# Mutating an antibody Fv against a Corynebacterium DUF4258 protein

The target is a DUF4258 domain-containing protein from Corynebacterium: MTSELVLTAHARRRMRQRGISQNEILQVLRDPETRFPGKSPGTTQYRKKLGNVICVVAVDDEYPWKIVTVFSVEEGF

The starting Fv, numbered sequentially along each chain: VH: EVQLQESGPGLVKPSQSLSLTCTVTGYTITRSAEWNWLRQLPGNKLEWMGYIYSSGLTSYNPSLKRRISITRDTSKNQFFLQLNSVTTEDTATYYCARSEVKYGYGMDYWGQGTSVTVSS VL: DIQMTQTTSSLSASLGDRVTISCRASQDIIKFLNWYQQKPDGTVKLLIYYASKLQSGVPSRFSGSGSGTDYSLTISNLDQDDIATYFCQQTFYYPATFGGGTKLEIK

The two are predicted to dock like this:
Amino acid sequence: MTSELVLTAHARRRMRQRGISQNEILQVLRDPETRFPGKSPGTTQYRKKLGNVICVVAVDDEYPWKIVTVFSVEEGF
Amino acid sequence: EVQLQESGPGLVKPSQSLSLTCTVTGYTITRSAEWNWLRQLPGNKLEWMGYIYSSGLTSYNPSLKRRISITRDTSKNQFFLQLNSVTTEDTATYYCARSEVKYGYGMDYWGQGTSVTVSS
Amino acid sequence: DIQMTQTTSSLSASLGDRVTISCRASQDIIKFLNWYQQKPDGTVKLLIYYASKLQSGVPSRFSGSGSGTDYSLTISNLDQDDIATYFCQQTFYYPATFGGGTKLEIK
């Protein structure tokens, strides 16, 4: 368990659905390849290729990071 | 008003470490923002070096990743640059700057810049 | 790293003129393009963010445009205070990267 992330039940469900680990989320957030504003105001999407491209949406202005959702895509930053 | 001010030695010997301080007034560095270090190398070459998030997490330019460390002291509202194993190629004007997502991650406040020469 | 190219390194114009400074990215940066003004004393100011949005306190004679890989800064009604070097910056890809600058002189 990491003290750097706040994972809601929704975020944990998306992690299970997509096969994305907490360690992968941290790798994306600590060393992203791209970032851009998320769909919801006050959020940012970060992406990094870790096999597939892992995509993490986090709430701005919060630490530990509150994860809104996660997903993966085969390509595209 | 948000103000940033760089401070530190202007002369560093090769192979040693460069250490700079950015003092922030008018804004608490733990509020939402990225706290950046940049440098301007000879020939107008601006380079983003890295930042520390308001959360305390860091992101670094891959070209510097093995030599750079950015830290902070929230009680003094300061953040710091350490660049190890410097060479004359690290001679530059160094800037600290704030960036926020709402400005497209543009750097909306800059320090005045501080000149650092790496020389024997 | 994404290369940002400002092909014009210096530019000379008269008071009252309109000038356009170009910036090209090596890949699509999805309008994550900012413009900065660096005065001769080294002070830096954000002018334009997200390709076309004017920063608070910046005169409306500054404007930005572009998309994809091609972006430009337009300065209308040139004033003596506009003597500076202008830099573009992309913030979509890490590391954030800057153009080489365009020095504007008023003749």

Every structure and every change in binding described here comes from computation, not measurement.

1. The first design models VH L57→K with VH Y105→F, and the pair appears to impair binding. In the starting Fv, VH L57 in CDR-H2 rests against target W65, while VH Y105 in CDR-H3 lies on target R35 and F36 and hydrogen-bonds to T44. Phenylalanine lacks the hydroxyl for that bond, and lysine brings charge to a hydrophobic contact. The variant cannot be placed reliably on the target, so either could matter. The starting Fv remains the incumbent, the best design so far.

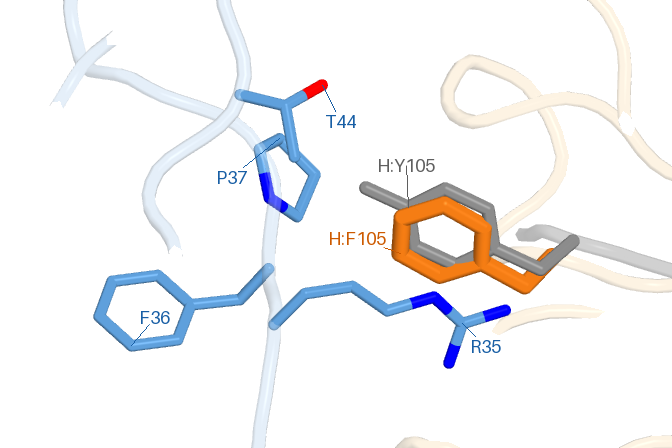
VH Y105→F beside target R35, F36, P37 and T44, with the old side chain gray, the new one orange and target residues blue. Each close-up shows one of several predicted models, with close polar atoms joined by dashes; the discussion ignores those that don't recur across predictions.

2. It is VH S55→D with VL T91→A that is evaluated next, and the result is a far looser predicted binder than the incumbent. VH S55 grazes target E62, Y63 and W65, and VL T91 just reaches target R35. No dependable complex emerges, but the aspartate may be repelled by target E62, and alanine removes a hydroxyl from CDR-L3.

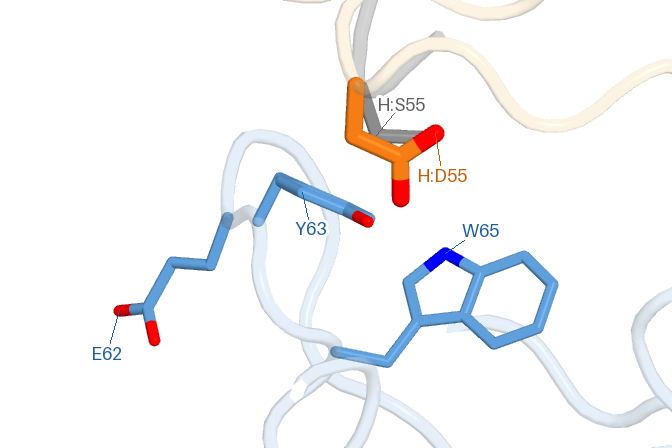
VH S55→D, overlaid on the incumbent's pose, near target E62, Y63 and W65.

3. Summary for VH S32→E with VH Y51→F: a large predicted setback. VH S32 in CDR-H1 hydrogen-bonds to target D61 through both backbone and side chain, whereas VH Y51 only brushes target R35. The new contacts are uncertain, though replacing a small hydrogen-bond donor with glutamate plausibly sets like charges against each other.

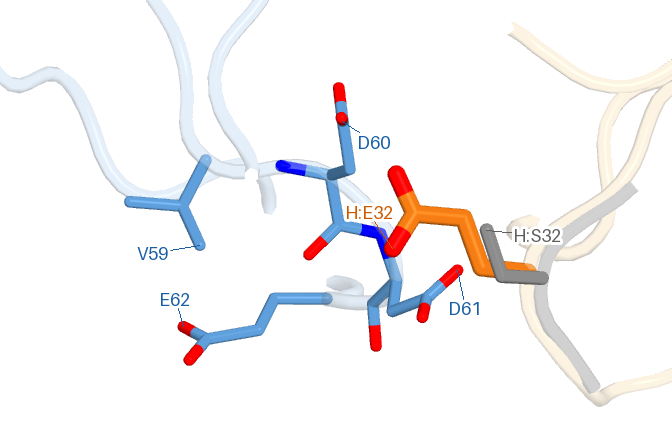
VH S32→E, overlaid on the incumbent's pose, near target D60, D61 and E62.

4. Combining VH S59→Y with VL F92→W renders the Fv much less potent in predicted binding. VH S59 has no lasting target contact, but VL F92 in CDR-L3 nestles against target T34, F36 and F77 and pairs its backbone with that of R35. Tryptophan may be too bulky here, although without a trustworthy pose the new tyrosine cannot be excluded as the cause.

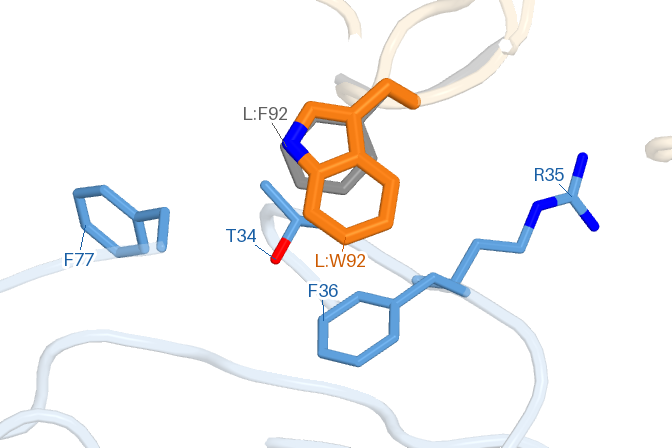
VL F92→W, overlaid on the incumbent's pose, among target T34, R35, F36 and F77.

5. VH Y53→D with VH T58→N, both in CDR-H2, greatly weakens computed binding. The original residues make only glancing contact, VH Y53 with target Y46 and VH T58 with target R30. The variant has no settled placement, and those light contacts do not explain so large a loss.

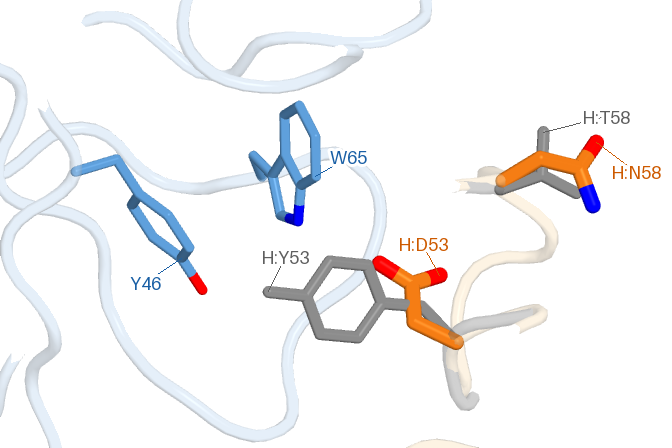
VH Y53→D and VH T58→N, overlaid on the incumbent's pose, with target Y46 and W65.

6. Modeled in this case are VH L57→M and VL F92→A, which appear to impair binding. Methionine keeps the hydrophobic character of the residue facing target W65, but alanine removes the ring that meets target T34, F36 and F77. Lost packing is a reasonable inference, although the variant's binding geometry is unresolved.

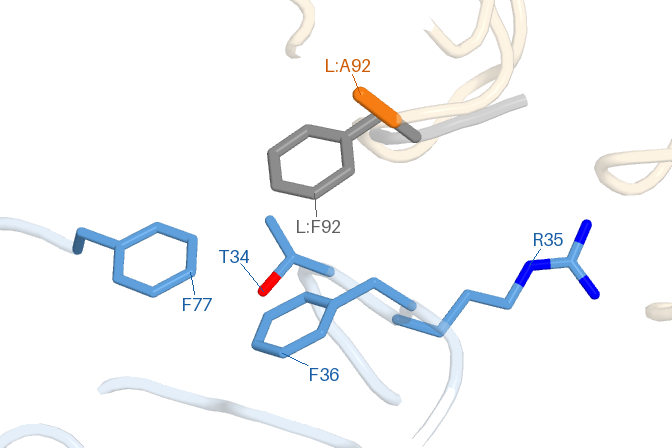
VL F92→A with target T34, R35, F36 and F77.

7. Under evaluation here are VH Y105→R and VL T91→D, and the Fv is expected to bind far more loosely than the incumbent. Both positions adjoin target R35. Arginine puts a positive charge where an aromatic ring lies against that positive residue. Aspartate might seem complementary, but a partly buried charge is costly without good geometry. No reliable structure is available to test either idea.

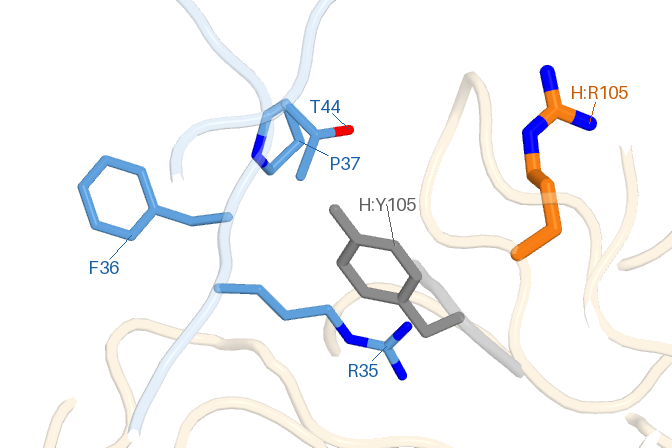
VH Y105→R, overlaid on the incumbent's pose, with target R35, F36, P37 and T44.

8. For VH L57→K with VL Y94→F, the prediction is an improvement. VH K57 keeps the contact with target W65 and adds a hydrogen bond to the backbone of target L29, as suits a long carbon chain with a polar tip. VL F94 gives up the hydrogen bond to target R35 and the packing against E33, but retains contact with P32, T34 and R35 and the backbone bond to E33. Neither mutation is tested alone, and both carry forward in the new incumbent.

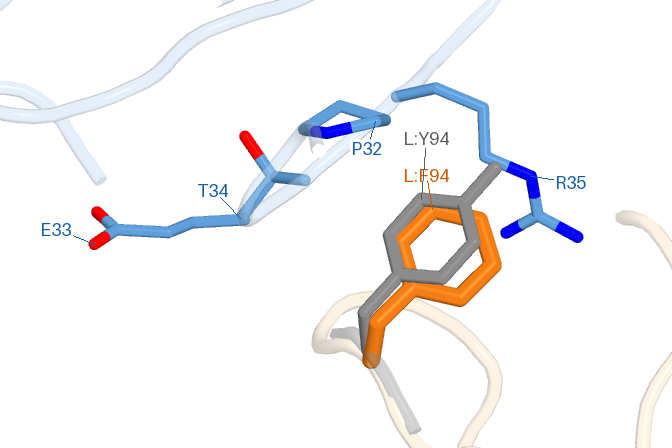
VL Y94→F alongside target P32, E33, T34 and R35.

9. VH Y105→R with VL F94→V makes the Fv a much less potent binder in the model. In the incumbent, both rings lie against target R35, with VH Y105 also covering target F36, and VL F94 target P32 and T34. The variant finds no convincing pose, perhaps because neither a flexible arginine nor a short valine replaces a broad aromatic face.

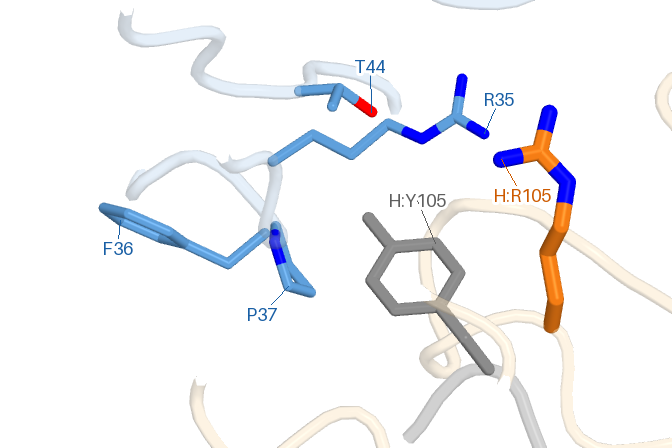
VH Y105→R near target R35, F36, P37 and T44.

10. In the light chain, VL Y50→L with VL T91→D sharply weakens predicted binding. VL Y50 in CDR-L2 skims target P37, and the backbone of VL T91 now hydrogen-bonds to target R35. The new arrangement is unclear. As in design 7, aspartate may disturb the loop that presents this backbone, though it again has a companion mutation.

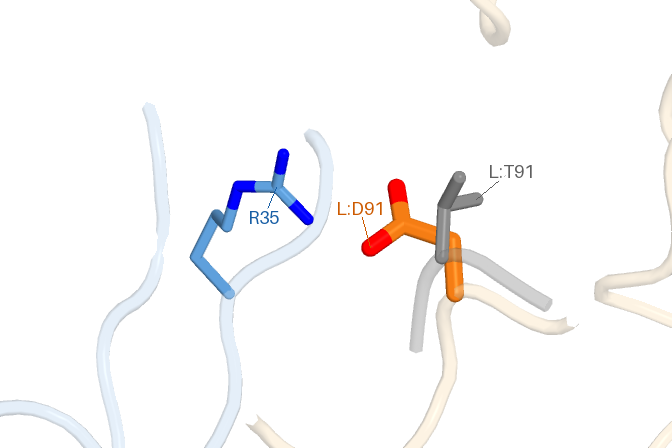
VL T91→D, overlaid on the incumbent's pose, beside target R35.

11. This design models VH S99→T and VH V101→I in CDR-H3, and they appear to enhance binding. VH position 99 makes no persistent target contact before or after. VH V101 leans on target P37, whereas VH I101 only brushes target T44 and D60, and VH Y103 and Y105 take up contact with P37. The slightly larger side chains may reshape the loop so that its rings meet the proline, a favorable pairing. Both mutations join the incumbent.

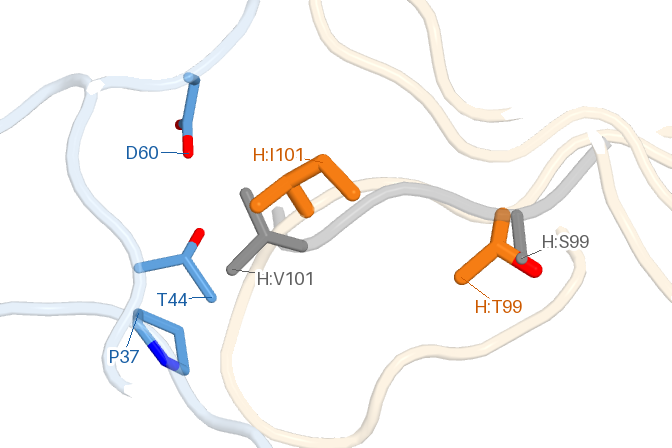
VH V101→I and VH S99→T with target P37, T44 and D60.

12. It is VH Y51→P with VL F92→R that is assessed now, and predicted binding is far looser than the incumbent's. VH Y51 lightly touches target R35, while VL F92 sits against target T34 and F77. With no credible pose, the reasons are conjecture: proline may distort the start of CDR-H2, and arginine brings charge to a largely nonpolar contact.

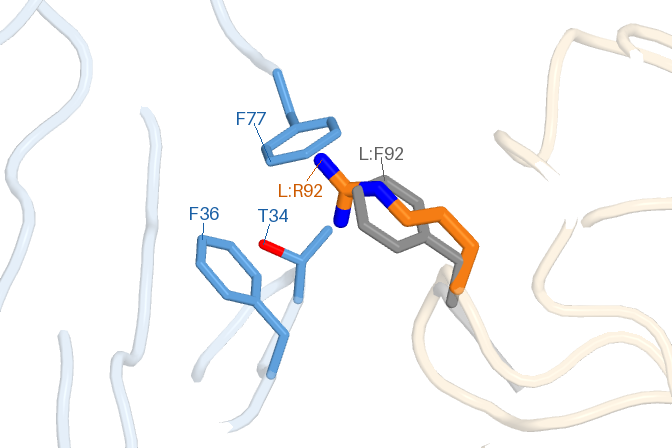
VL F92→R, overlaid on the incumbent's pose, with target T34, F36 and F77.

13. Summary for VL I30→Q with VL A96→L: a computed improvement. In CDR-L1, VL I30 presses on target F77, which the glutamine only grazes. In CDR-L3, VL A96 has no regular contact, but leucine just reaches target R35. Elsewhere, VH K57 gains packing against target R30. Leucine may fill spare room, although these small shifts do not clearly explain the gain. Both mutations enter the incumbent.

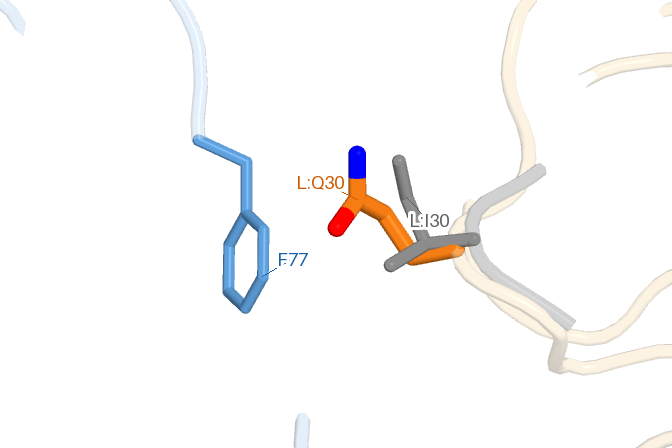
VL I30→Q beside target F77.

14. VH Y105→F with VL T91→A leaves the Fv far less potent in predicted binding. Yet VH F105 still covers target R35, F36 and P37, and VL A91 keeps the backbone hydrogen bond to target R35. VH K57 even gains a bond to the backbone of target L29. The contacts do not account for this loss.

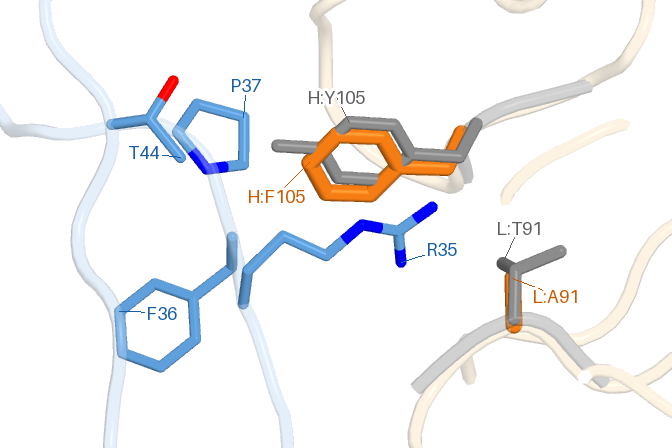
VH Y105→F and VL T91→A with target R35, F36, P37 and T44.

15. In the heavy chain, VH S55→D with VH Y105→F greatly weakens modeled binding. In the incumbent, VH S55 lies against target D61, and VH Y105 spans target R35, F36 and P37. The variant's position is uncertain. Repulsion from the target's acidic loop would fit both this design and design 2, and the missing tyrosine hydroxyl may also contribute.

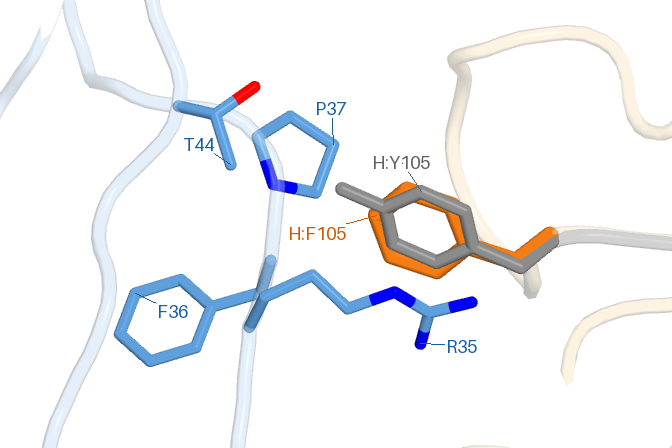
VH Y105→F, overlaid on the incumbent's pose, near target R35, F36, P37 and T44.

16. Modeled here is VH S59→K with VH Y105→F, which appears to impair binding severely. Unlike the serine, VH K59 engages the target, forming a salt bridge with D31, touching P32 and hydrogen-bonding to its backbone. VH F105 keeps the ring contacts, and VH S32 and Y53 gain bonds to target D60 and T44, respectively. However, VH K57 loses its packing with target R30, as does VL F94 with target T34. New polar contacts evidently do not guarantee a better prediction.

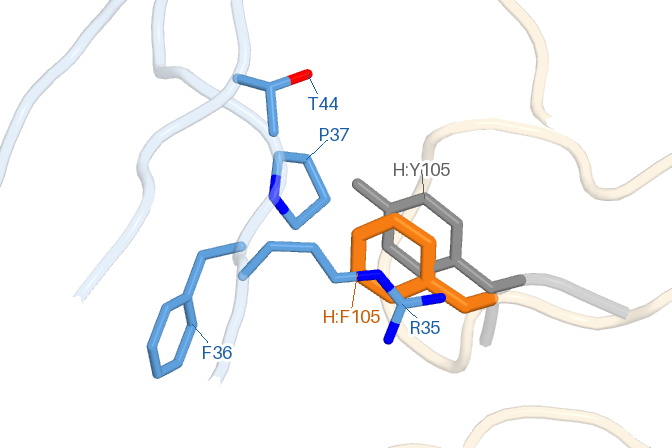
VH Y105→F alongside target R35, F36, P37 and T44.

17. It is VH Y53→F with VH S59→K that is evaluated here, and the Fv is predicted to bind about as tightly as the incumbent, which stays. VH K59 again engages target D31 and P32. VH F53 trades a hydrogen bond to target D60 for packing, while VH S32 and S54 gain bonds to that residue. VH K57 shifts its packing from target R30 to Y63. Gains and losses may cancel. Because VH K59 is tolerated here, VH Y105→F is the likelier cause of the loss in design 16.

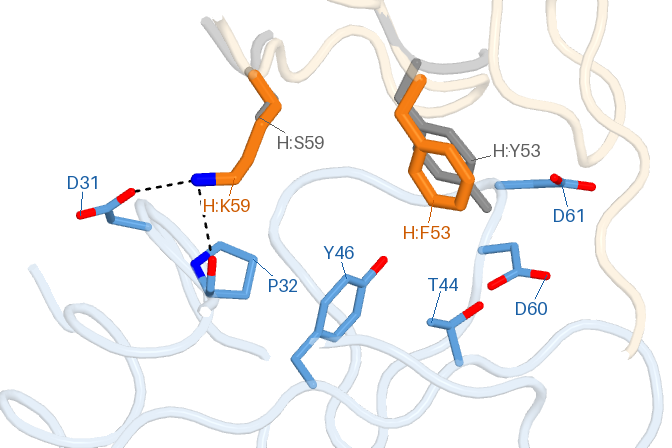
VH Y53→F and VH S59→K with target D31, P32, T44, Y46, D60 and D61.

The best overall is design 13, which carries VH L57→K, S99→T and V101→I together with VL I30→Q, Y94→F and A96→L. It is predicted to bind far better than the starting Fv, with moderate confidence in the modeled interface.

Its sequence: VH: EVQLQESGPGLVKPSQSLSLTCTVTGYTITRSAEWNWLRQLPGNKLEWMGYIYSSGKTSYNPSLKRRISITRDTSKNQFFLQLNSVTTEDTATYYCARTEIKYGYGMDYWGQGTSVTVSS VL: DIQMTQTTSSLSASLGDRVTISCRASQDIQKFLNWYQQKPDGTVKLLIYYASKLQSGVPSRFSGSGSGTDYSLTISNLDQDDIATYFCQQTFYFPLTFGGGTKLEIK

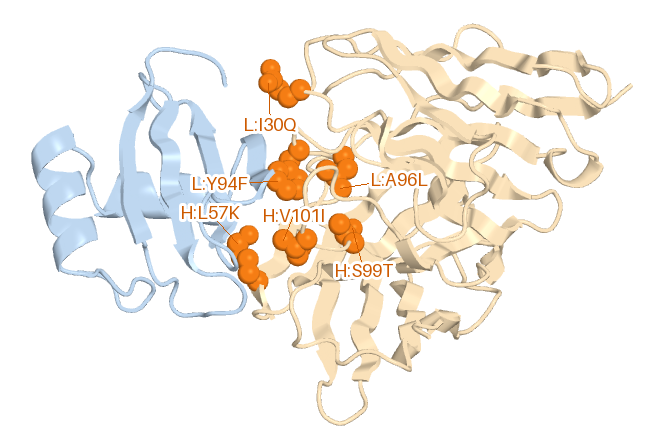
The whole final complex, with the target pale blue, the Fv pale orange and side chains that differ from the start as orange spheres.

The predictions favor a binder that covers target P32 through P37 with aromatic rings. VL F32, F92, Y93 and F94 and VH Y103 and Y105 supply them, while target R35 also receives a salt bridge from VH E34 and a backbone hydrogen bond from VL T91. At target D60 and D61, the favored partners are neutral and polar: VH S32, Y53, S54 and S55. The gains come in pairs whose credit cannot be divided: lysine at VH 57, beside target R30 and W65, with phenylalanine at VL 94; slightly larger branched residues at VH 99 and 101; and glutamine at VL 30 with leucine at VL 96.

The cautions also rest on paired mutations. The predictions favor keeping tyrosine at VH 105 over phenylalanine or arginine, phenylalanine at VL 92 over tryptophan, alanine or arginine, threonine at VL 91, and a ring at VL 94. They also favor avoiding acidic side chains at VH 32, 53 and 55, which face the target's own acidic loop.